# Fitting an antibody Fv to a polar aminotransferase surface

The site on this target, an aminotransferase class III-fold pyridoxal phosphate-dependent enzyme from an Actinomycetes bacterium, mixes amide, hydroxyl and carboxylate groups with aliphatic side chains. A binder has to cover the nonpolar patches while replacing the hydrogen bonds that the polar groups make with water. All structures and binding outcomes described here are computed, not measured.

Target: MANLKLMDANDTVGNAAHLGDVLGQRLAPLESHQGVVEVRRLGTMTGIEVSPVDGLERTGFEICQIMKNNGVLTRPLGDVVVLMPPLAMNDTDLNTVVDVCISAIDQVTG

Starting Fv: VH: QVQLQQSDAELVKPGASVKISCKASGYTLRRSIMHWAKQKPEQGLEWIGYINPNNGDTKYNEKFKGKATLTADKSSSTAYMQLNSLTSEDSAVYFCKRNPIDHWGQGTTLTVSS VL: DIQMTQSPASLSVSVGETVTITCRASENIGINLAWYQQKQGKSPQLLVYAANNLLDGVPSRFSGSGSGTQYSLKINSLQSEDFGSYYCQHKRNNLATFGGGTRLEIK

Structure prediction before any mutation:
């Protein structure tokens, strides 16, 4: 009971931990995605390594361009898509970021 | 530039099996999943399934489970689709394709006729 | 299963006209939608992916739009080479569903 109340009562610490939980749950299916090599996460900072797509010199760059065109700015590191949501982000915006990211990966690798 | 070359048209009898090939050039098959689609005359496109040539994983449209079997040979950069228990409903053009931004194979026409 | 309803089934139009083809998904599919052109006897060719991203080399008179459950492909100032069939495709998690297609005939 106390841990759940602390998560609800602490605006700043609870929100950061909550975002981490949401990211963990929402990104878990990527661990078995055919176009994903690995998902690494530390808190809210997330790296998604994608399988290189033949004919694309920078697969991560292409994914991030699709994300940008759909309102989500992030940067690739080669074939790694990096997510660093602000710690104060609400659930709606975080879910949008994750939805756009997963969809962009599907559209490029899939 | 990547090309997908499919095997020639097939004319087969009902009840037979056929194996359609899709050979990749300009890249290794191991790096991309391969999708297959069916198109009957005057009908639209149907997705059949995919194979991941790196680990052999497959996924099928429920309609094609038991009808189609997808395999791959990494050493020859070739993906295969076997169709079993053929009927006239299987007469169609079959396409292979990599991910959505890549080119499709040229298609393989299958005719099932008595 | 996600169903894609594409309309119209066919159109006859003149060169220079603007055409809009629509797809409706049975549930929210976000940006998981592509548009293909298929000329008779040829393989399908990708025009638009991720709902609104035009593939390099596709003429700028083509554009995709929409989100949620409704999507459109627009062709401005139609050219004679644009005739053929058009398909939308939902693709999510490596699973795919095609729309029924639209045959575009040039008058």
């Amino acid at each position: 009971m106390a841990n759940l109340k602390l998560m609800d009562a602490n605006d700043t610490v609870g929100n950061a931990a909550h975002l981490g939980d949401v990211l963990g749950q929402r990104l878990a299916p990527l661990e078995s995605h055919q176009g994903v090599v690995e998902v690494r996460r530390l808190g809210t900072m997330t790296g998604i390594e994608v399988s290189p797509v033949d004919g694309l010199e920078r697969t991560g760059f292409e994914i991030c361009q699709i994300m940008k065109n759909n309102g989500v700015l992030t940067r690739p590191l080669g074939d790694v898509v990096v997510l660093m949501p602000p710690l104060a982000m609400n659930d709606t915006d975080l879910n949008t970021v994750v939805d756009v990211c997963i969809s962009a990966i599907d559209q490029v690798t899939g | 530039q990547v090309q997908l070359q499919q095997s020639d048209a097939e004319l087969v009898k009902p009840g037979a099996s056929v194996k359609i090939s899709c050979k990749a050039s300009g890249y290794t098959l191991r790096r991309s999943i391969m999708h297959w689609a069916k198109q009957k005359p005057e009908q639209g496109l149907e997705w059949i399934g995919y194979i991941n040539p790196n680990n052999g994983d497959t996924k099928y449209n429920e309609k094609f489970k038991g009808k189609a079997t997808l395999t791959a040979d990494k050493s020859s950069s070739t993906a295969y689709m076997q169709l079993n228990s053929l009927t006239s409903e299987d007469s169609a053009v079959y396409f292979c394709k990599r991910n959505p931004i890549d080119h499709w194979g040229q298609g393989t026409t299958l005719t099932v006729s008595s | 299963d996600i169903q894609m309803t594409q309309s119209p089934a066919s159109l006859s139009v003149s060169v220079g006209e603007t055409v809009t083809i629509t797809c409706r998904a049975s549930e929210n599919i976000g940006i998981n939608l592509a548009w293909y052109q298929q000329k008779q006897g040829k393989s399908p060719q990708l025009l638009v992916y991720a709902a609104n991203n035009l593939l390099d080399g596709v003429p700028s008179r083509f554009s995709g739009s929409g989100s949620g459950t409704q999507y459109s492909l627009k062709i401005n100032s139609l050219q004679s080479e644009d005739f053929g069939s058009y398909y939308c495709q939902h693709k999510r998690n490596n699973l795919a569903t095609f729309g029924g297609g639209t045959r575009l005939e040039i008058k």

Binder residues carry H: for the heavy chain or L: for the light chain, and target residues have no prefix. Numbering is sequential along each chain. Every variant is built on and compared with the template, the best design so far.

## Valine in place of L:Ile31

In the starting design, L:Ile31 of CDR-L1 rests against Asn70 and Ser103. With valine here, the Fv is predicted to bind far worse, and the template stays. No reliable pose emerges, but the shorter side chain may fail to reach across these helical residues.

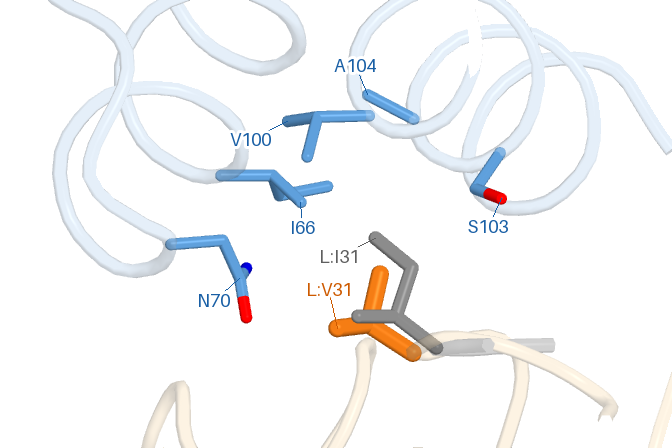
Valine in place of L:Ile31 near Asn70 and Ser103, with the old side chain gray, the new one orange and target residues blue. Only one of the repeated predictions is pictured each time, with dashes for its possible hydrogen bonds; the text goes by what most predictions agree on, which may be fewer bonds.

## Threonine in place of L:Asn53

L:Asn53 in CDR-L2 forms a hydrogen bond to Asn69. The threonine variant is predicted to bind better and becomes the template. Threonine gives up that bond and lies against Ile66, while H:His35 loses its bond to the Gly110 backbone. Its methyl group probably suits the nonpolar patch well enough to offset these losses.

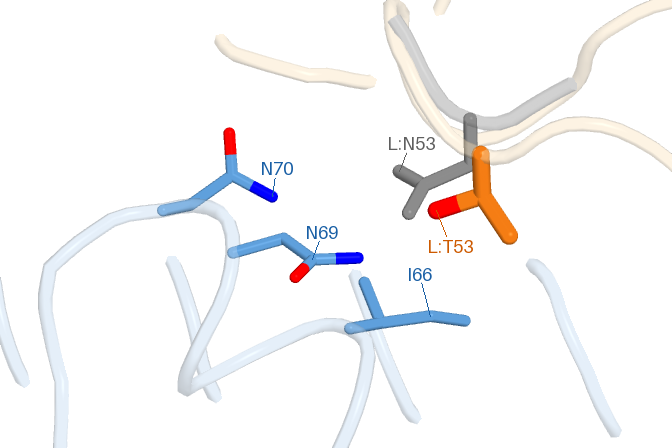
Threonine in place of L:Asn53, with Ile66, Asn69 and Asn70.

## Serine in place of L:Ile31

Serine puts a small hydroxyl side chain where L:Ile31 meets Asn70 and Ser103. This variant is predicted to bind far worse and is dropped. Like the valine variant, it has no dependable pose, suggesting that the position needs isoleucine's nonpolar bulk.

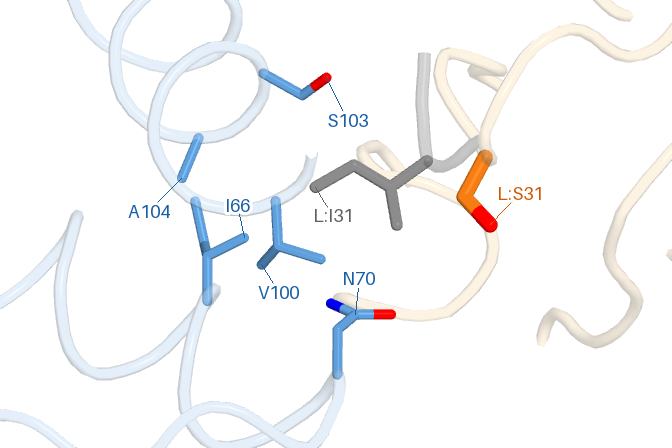
Serine in place of L:Ile31, laid onto the earlier design's pose beside Asn70 and Ser103.

## Glutamine in place of H:Asn52

H:Asn52 in CDR-H2 only grazes Gln34 in the template. Lengthening it to glutamine gives a variant that is predicted to bind worse and is not kept. The new amide bonds to Gln34, H:Ile101 reaches Gly55 and L:Thr53 bonds to Asn69, but the L:Asn93 backbone loses its bond to Asp106. With so much gained, the contacts do not readily explain the decline.

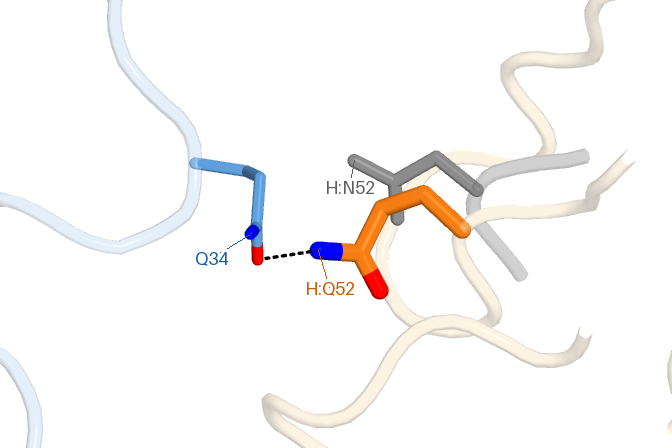
Glutamine in place of H:Asn52, with Gln34.

## Arginine in place of H:Ile33

This mutation puts a long, charged side chain in CDR-H1, where H:Ile33 lies against Gln34. The variant is predicted to bind worse, so isoleucine stays. Arginine contacts Gly110 instead, and hydrogen bonds disappear between L:Asn32 and Ser103, the L:Lys91 backbone and Gln107, and the L:Asn93 backbone and Asp106. Accommodating it appears to loosen the light chain's hold on that helix.

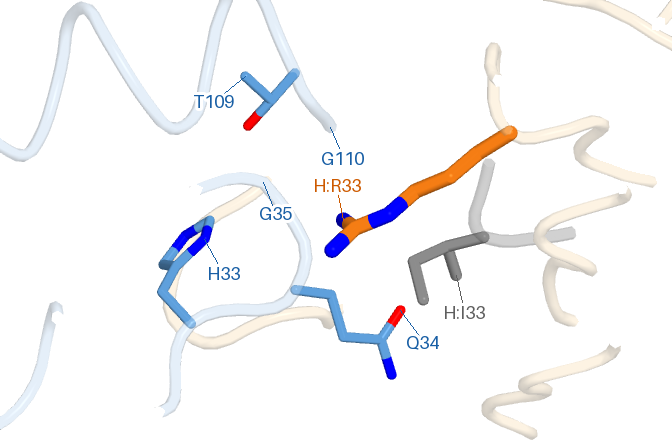
Arginine in place of H:Ile33, with Gln34 and Gly110.

## Arginine in place of L:Asn94

L:Asn94 in CDR-L3 lightly brushes Gln34, Asp106 and Gly110. With arginine here, the Fv is predicted to bind far worse, and the mutation is discarded. The complex cannot be placed with confidence. Arginine may simply be too large, despite the nearby acid.

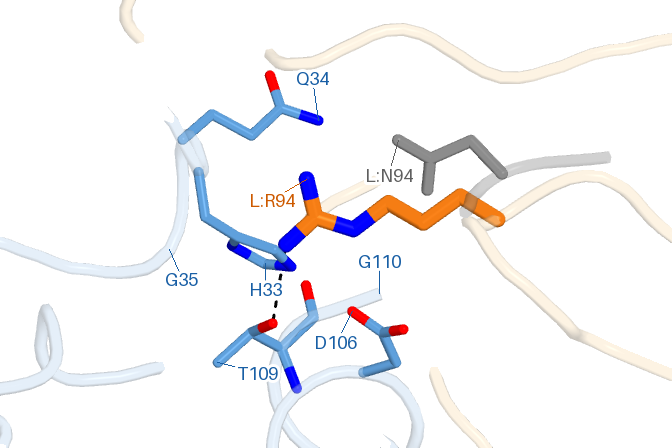
Arginine in place of L:Asn94, with Gln34, Asp106 and Gly110.

## Proline in place of H:Arg31, glycine in place of H:Pro100, isoleucine in place of L:Asn32

H:Arg31 in CDR-H1 skims Gln34 and Ser51, H:Pro100 in CDR-H3 contacts Gln107, and L:Asn32 in CDR-L1 hydrogen-bonds to Ser103 and Gln107. The combined variant is predicted to bind far worse and is set aside. It yields no trustworthy pose. Isoleucine cannot make the amide's bonds, and the proline changes may alter loop shape, but the effects cannot be separated.

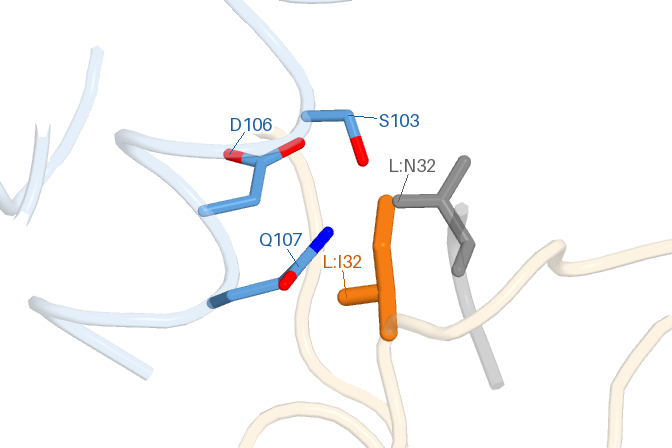
Isoleucine in place of L:Asn32, with Ser103, Asp106 and Gln107.

## Lysine in place of H:Ile33, arginine in place of H:Asn52 and L:Tyr49

H:Ile33 sits against Gln34, H:Asn52 grazes it, and the framework residue L:Tyr49 covers Ile66. With all three made basic, the Fv is predicted to bind far worse, leaving the template unchanged. No pose is well defined. Burying unpaired charge is a plausible cost, though no single mutation can be blamed.

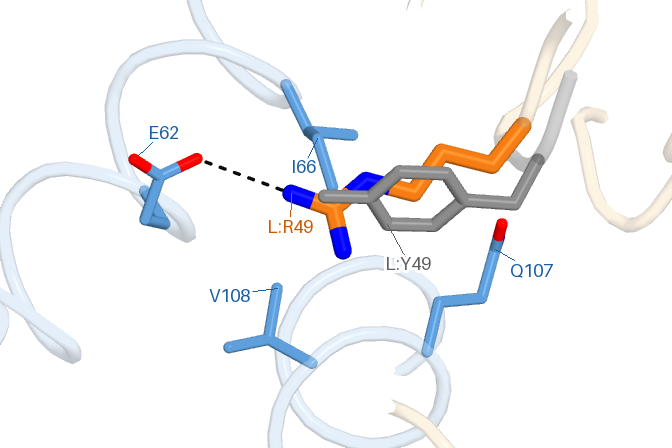
Arginine in place of L:Tyr49, with Glu62, Ile66 and Gln107.

## Serine in place of L:Ala50

Serine adds a hydroxyl to L:Ala50 of CDR-L2, which nestles against Ile66 and Gln107. The variant is predicted to bind far worse, and alanine is retained. Without a reliable pose the cause is uncertain, but the hydroxyl may be crowded or lack a partner beside Ile66.

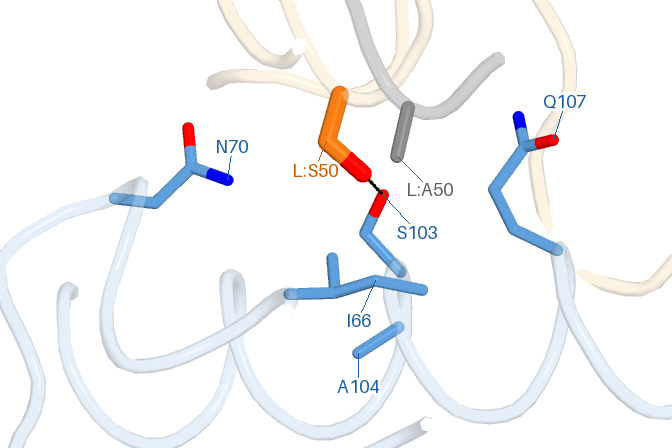
Serine in place of L:Ala50, with Ile66 and Gln107.

## Serine in place of H:Leu29

H:Leu29 in CDR-H1 makes only glancing contact with Pro52 and Asp54. Carrying serine instead, the Fv is predicted to bind far better and becomes the template. The backbones of H:Ser29 and H:Thr28 now hydrogen-bond to Asp54. Elsewhere, L:Ile31 reaches Ala104 and L:Asn94 bonds to Gln34. Because the Asp54 bonds use main-chain atoms, the smaller residue probably helps by letting the loop settle around the aspartate.

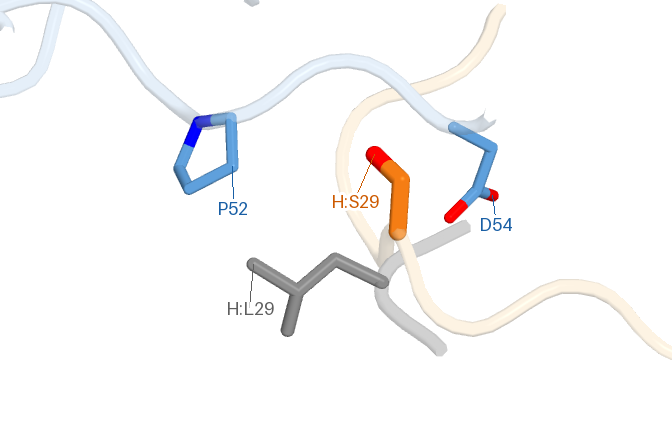
Serine in place of H:Leu29, with Pro52 and Asp54.

## Asparagine in place of L:Lys91

L:Lys91 in CDR-L3 bonds to Gln107 through its backbone. The asparagine variant is predicted to bind far worse and is not adopted. Asparagine also bonds to Gln107, but the Fv shifts. CDR-H2 gains contacts with Gln34, while L:Asn32 loses its bond to Gln107, L:Asn94 its bond to Gln34, and L:Ile31 its contact with Ala104. Lysine may help keep the light-chain loops in register.

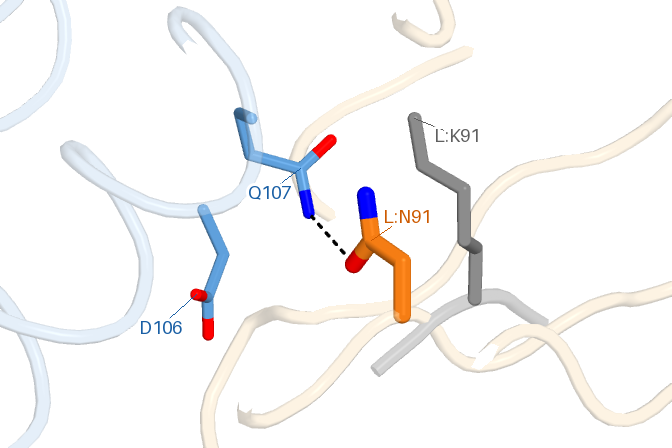
Asparagine in place of L:Lys91, with Asp106 and Gln107.

## Phenylalanine in place of H:Ile33, tyrosine in place of L:Arg92, methionine in place of L:Asn93

H:Ile33 contacts Gln34, while in CDR-L3, L:Arg92 brushes Asp106 and the L:Asn93 backbone bonds to it. This variant is predicted to bind better, and all three mutations enter the template. H:Phe33 stays against Gln34, L:Tyr92 reaches Ile102, and L:Met93 lies against the target's His33 while keeping the backbone bond. L:Ile31 loses contact with Ala104. Broader nonpolar packing likely explains the gain, though each mutation's share is unknown.

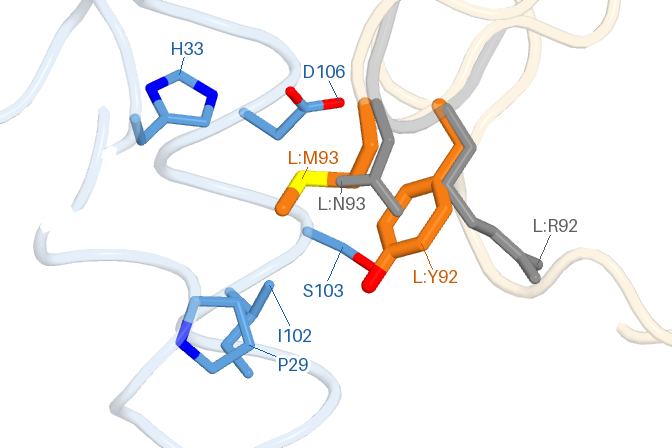
Methionine in place of L:Asn93 and tyrosine in place of L:Arg92, with His33, Ile102 and Asp106.

## Asparagine in place of L:Lys91, beside L:Tyr92 and L:Met93

In the remodelled loop, the L:Lys91 backbone still bonds to Gln107. With asparagine, the Fv is again predicted to bind far worse, so lysine stays. The pose moves and asparagine merely grazes Asp106. Despite new contacts elsewhere, H:Thr28 loses its bonds to Asp54 and H:Arg31 its packing against Gln34. A shift on both templates supports a positioning role for lysine.

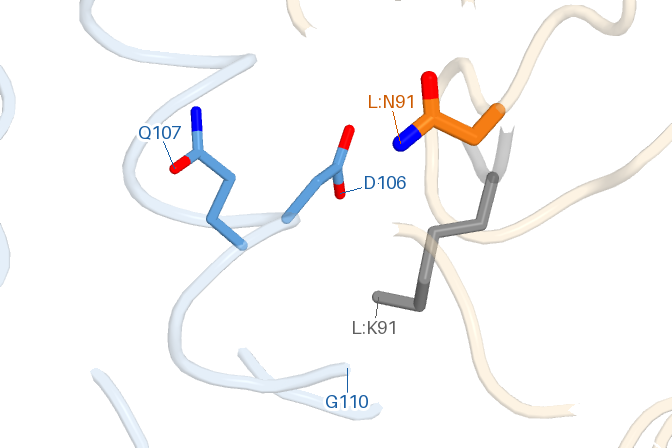
Asparagine in place of L:Lys91, with Asp106, Gln107 and Gly110.

## Asparagine in place of H:Arg31, isoleucine in place of L:Thr53, arginine in place of L:Tyr92

H:Arg31 now lies along Gln34 and bonds to the backbones of Gln34 and Val36. L:Thr53 skims Ile66, and L:Tyr92 rests on Ile102. The triple variant is predicted to bind far worse and is dropped. L:Ile53 packs against Ile66, but H:Asn31 finds no lasting contact and L:Arg92 only brushes Asp106. H:Phe33 and L:Ala50 gain backbone bonds, while L:Asn94 loses its bond to Gln34. Losing the arginine and tyrosine contacts may outweigh the gains, although neither is tested alone.

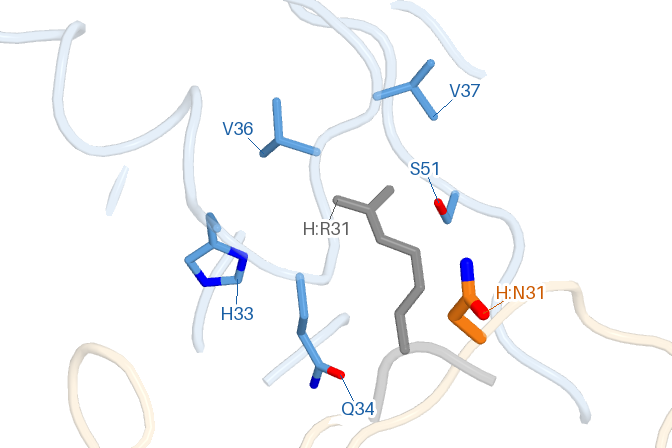
Asparagine in place of H:Arg31, with Gln34 and Val36.

## Lysine in place of H:Arg30 and H:Arg31, serine in place of H:Ile101

H:Arg30 in CDR-H1 has no persistent target contact, H:Arg31 engages Gln34 and Val36, and H:Ile101 in CDR-H3 touches Leu56. The variant is predicted to bind about as well as the template, which is retained. H:Lys30 remains free, H:Lys31 contacts Gln34 without arginine's hydrogen bonds, and H:Ser101 grazes Asp54. H:Thr28 loses its backbone bond to Asp54, while L:Tyr49 gains contact with Gln107. The lost interactions may be dispensable or compensated.

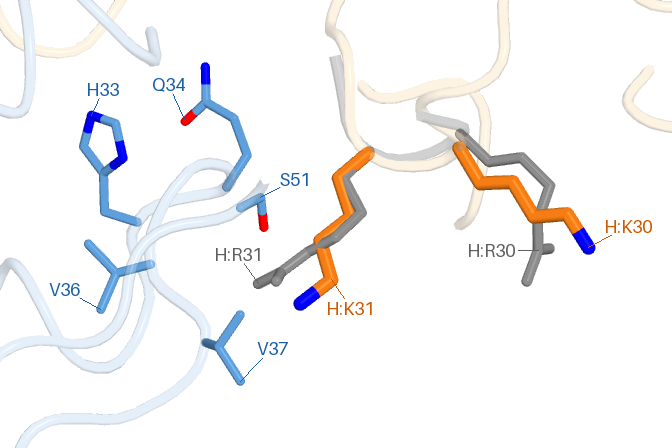
Lysine in place of H:Arg31 and H:Arg30, with Gln34, Val36 and Ser51.

## The resulting design and the site's preferences

The best design carries H:Ser29, H:Phe33, L:Thr53, L:Tyr92 and L:Met93. It is predicted to bind far better than the starting Fv, and its interface is modelled with confidence.

Final Fv: VH: QVQLQQSDAELVKPGASVKISCKASGYTSRRSFMHWAKQKPEQGLEWIGYINPNNGDTKYNEKFKGKATLTADKSSSTAYMQLNSLTSEDSAVYFCKRNPIDHWGQGTTLTVSS VL: DIQMTQSPASLSVSVGETVTITCRASENIGINLAWYQQKQGKSPQLLVYAANTLLDGVPSRFSGSGSGTQYSLKINSLQSEDFGSYYCQHKYMNLATFGGGTRLEIK

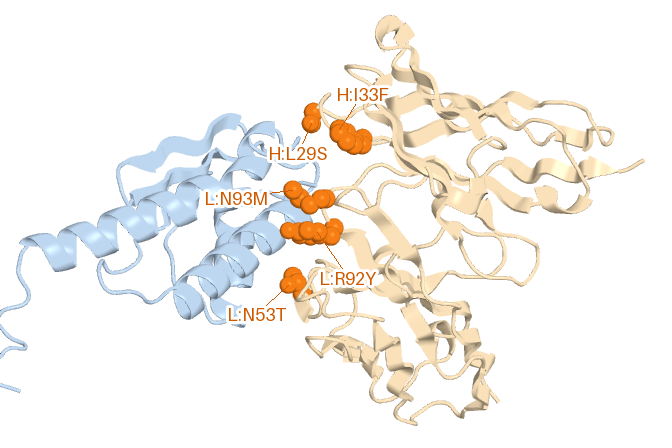
The whole final complex, with the target pale blue, the binder pale orange and side chains that differ from the start as orange spheres.

Against the target's helices, the predictions favor closely fitted light-chain residues: isoleucine at L:31 beside Ser103, alanine at L:50 against Ile66 and Gln107, and threonine at L:53. The L:Asn32 amide bonds to Ser103 and Gln107, and lysine at L:91 appears to preserve the pose.

Against the target's loops, they favor a small residue, serine, at H:29, with neighbouring H:Thr28 engaging Asp54. A long basic side chain at H:31 suits Gln34, while H:Pro100 covers Val53, Val108 and Thr109. Large aromatic or nonpolar residues at H:33, L:92 and L:93 are favored as a group, meeting Gln34, Ile102 and His33.

The predictions disfavor shrinking L:Ile31, adding a hydroxyl at L:50, putting asparagine at L:91 or glutamine at H:52, and introducing arginine at H:33 or L:94. A new hydrogen bond alone does not ensure better predicted binding, so each mutation is best judged by its effect on the whole interface.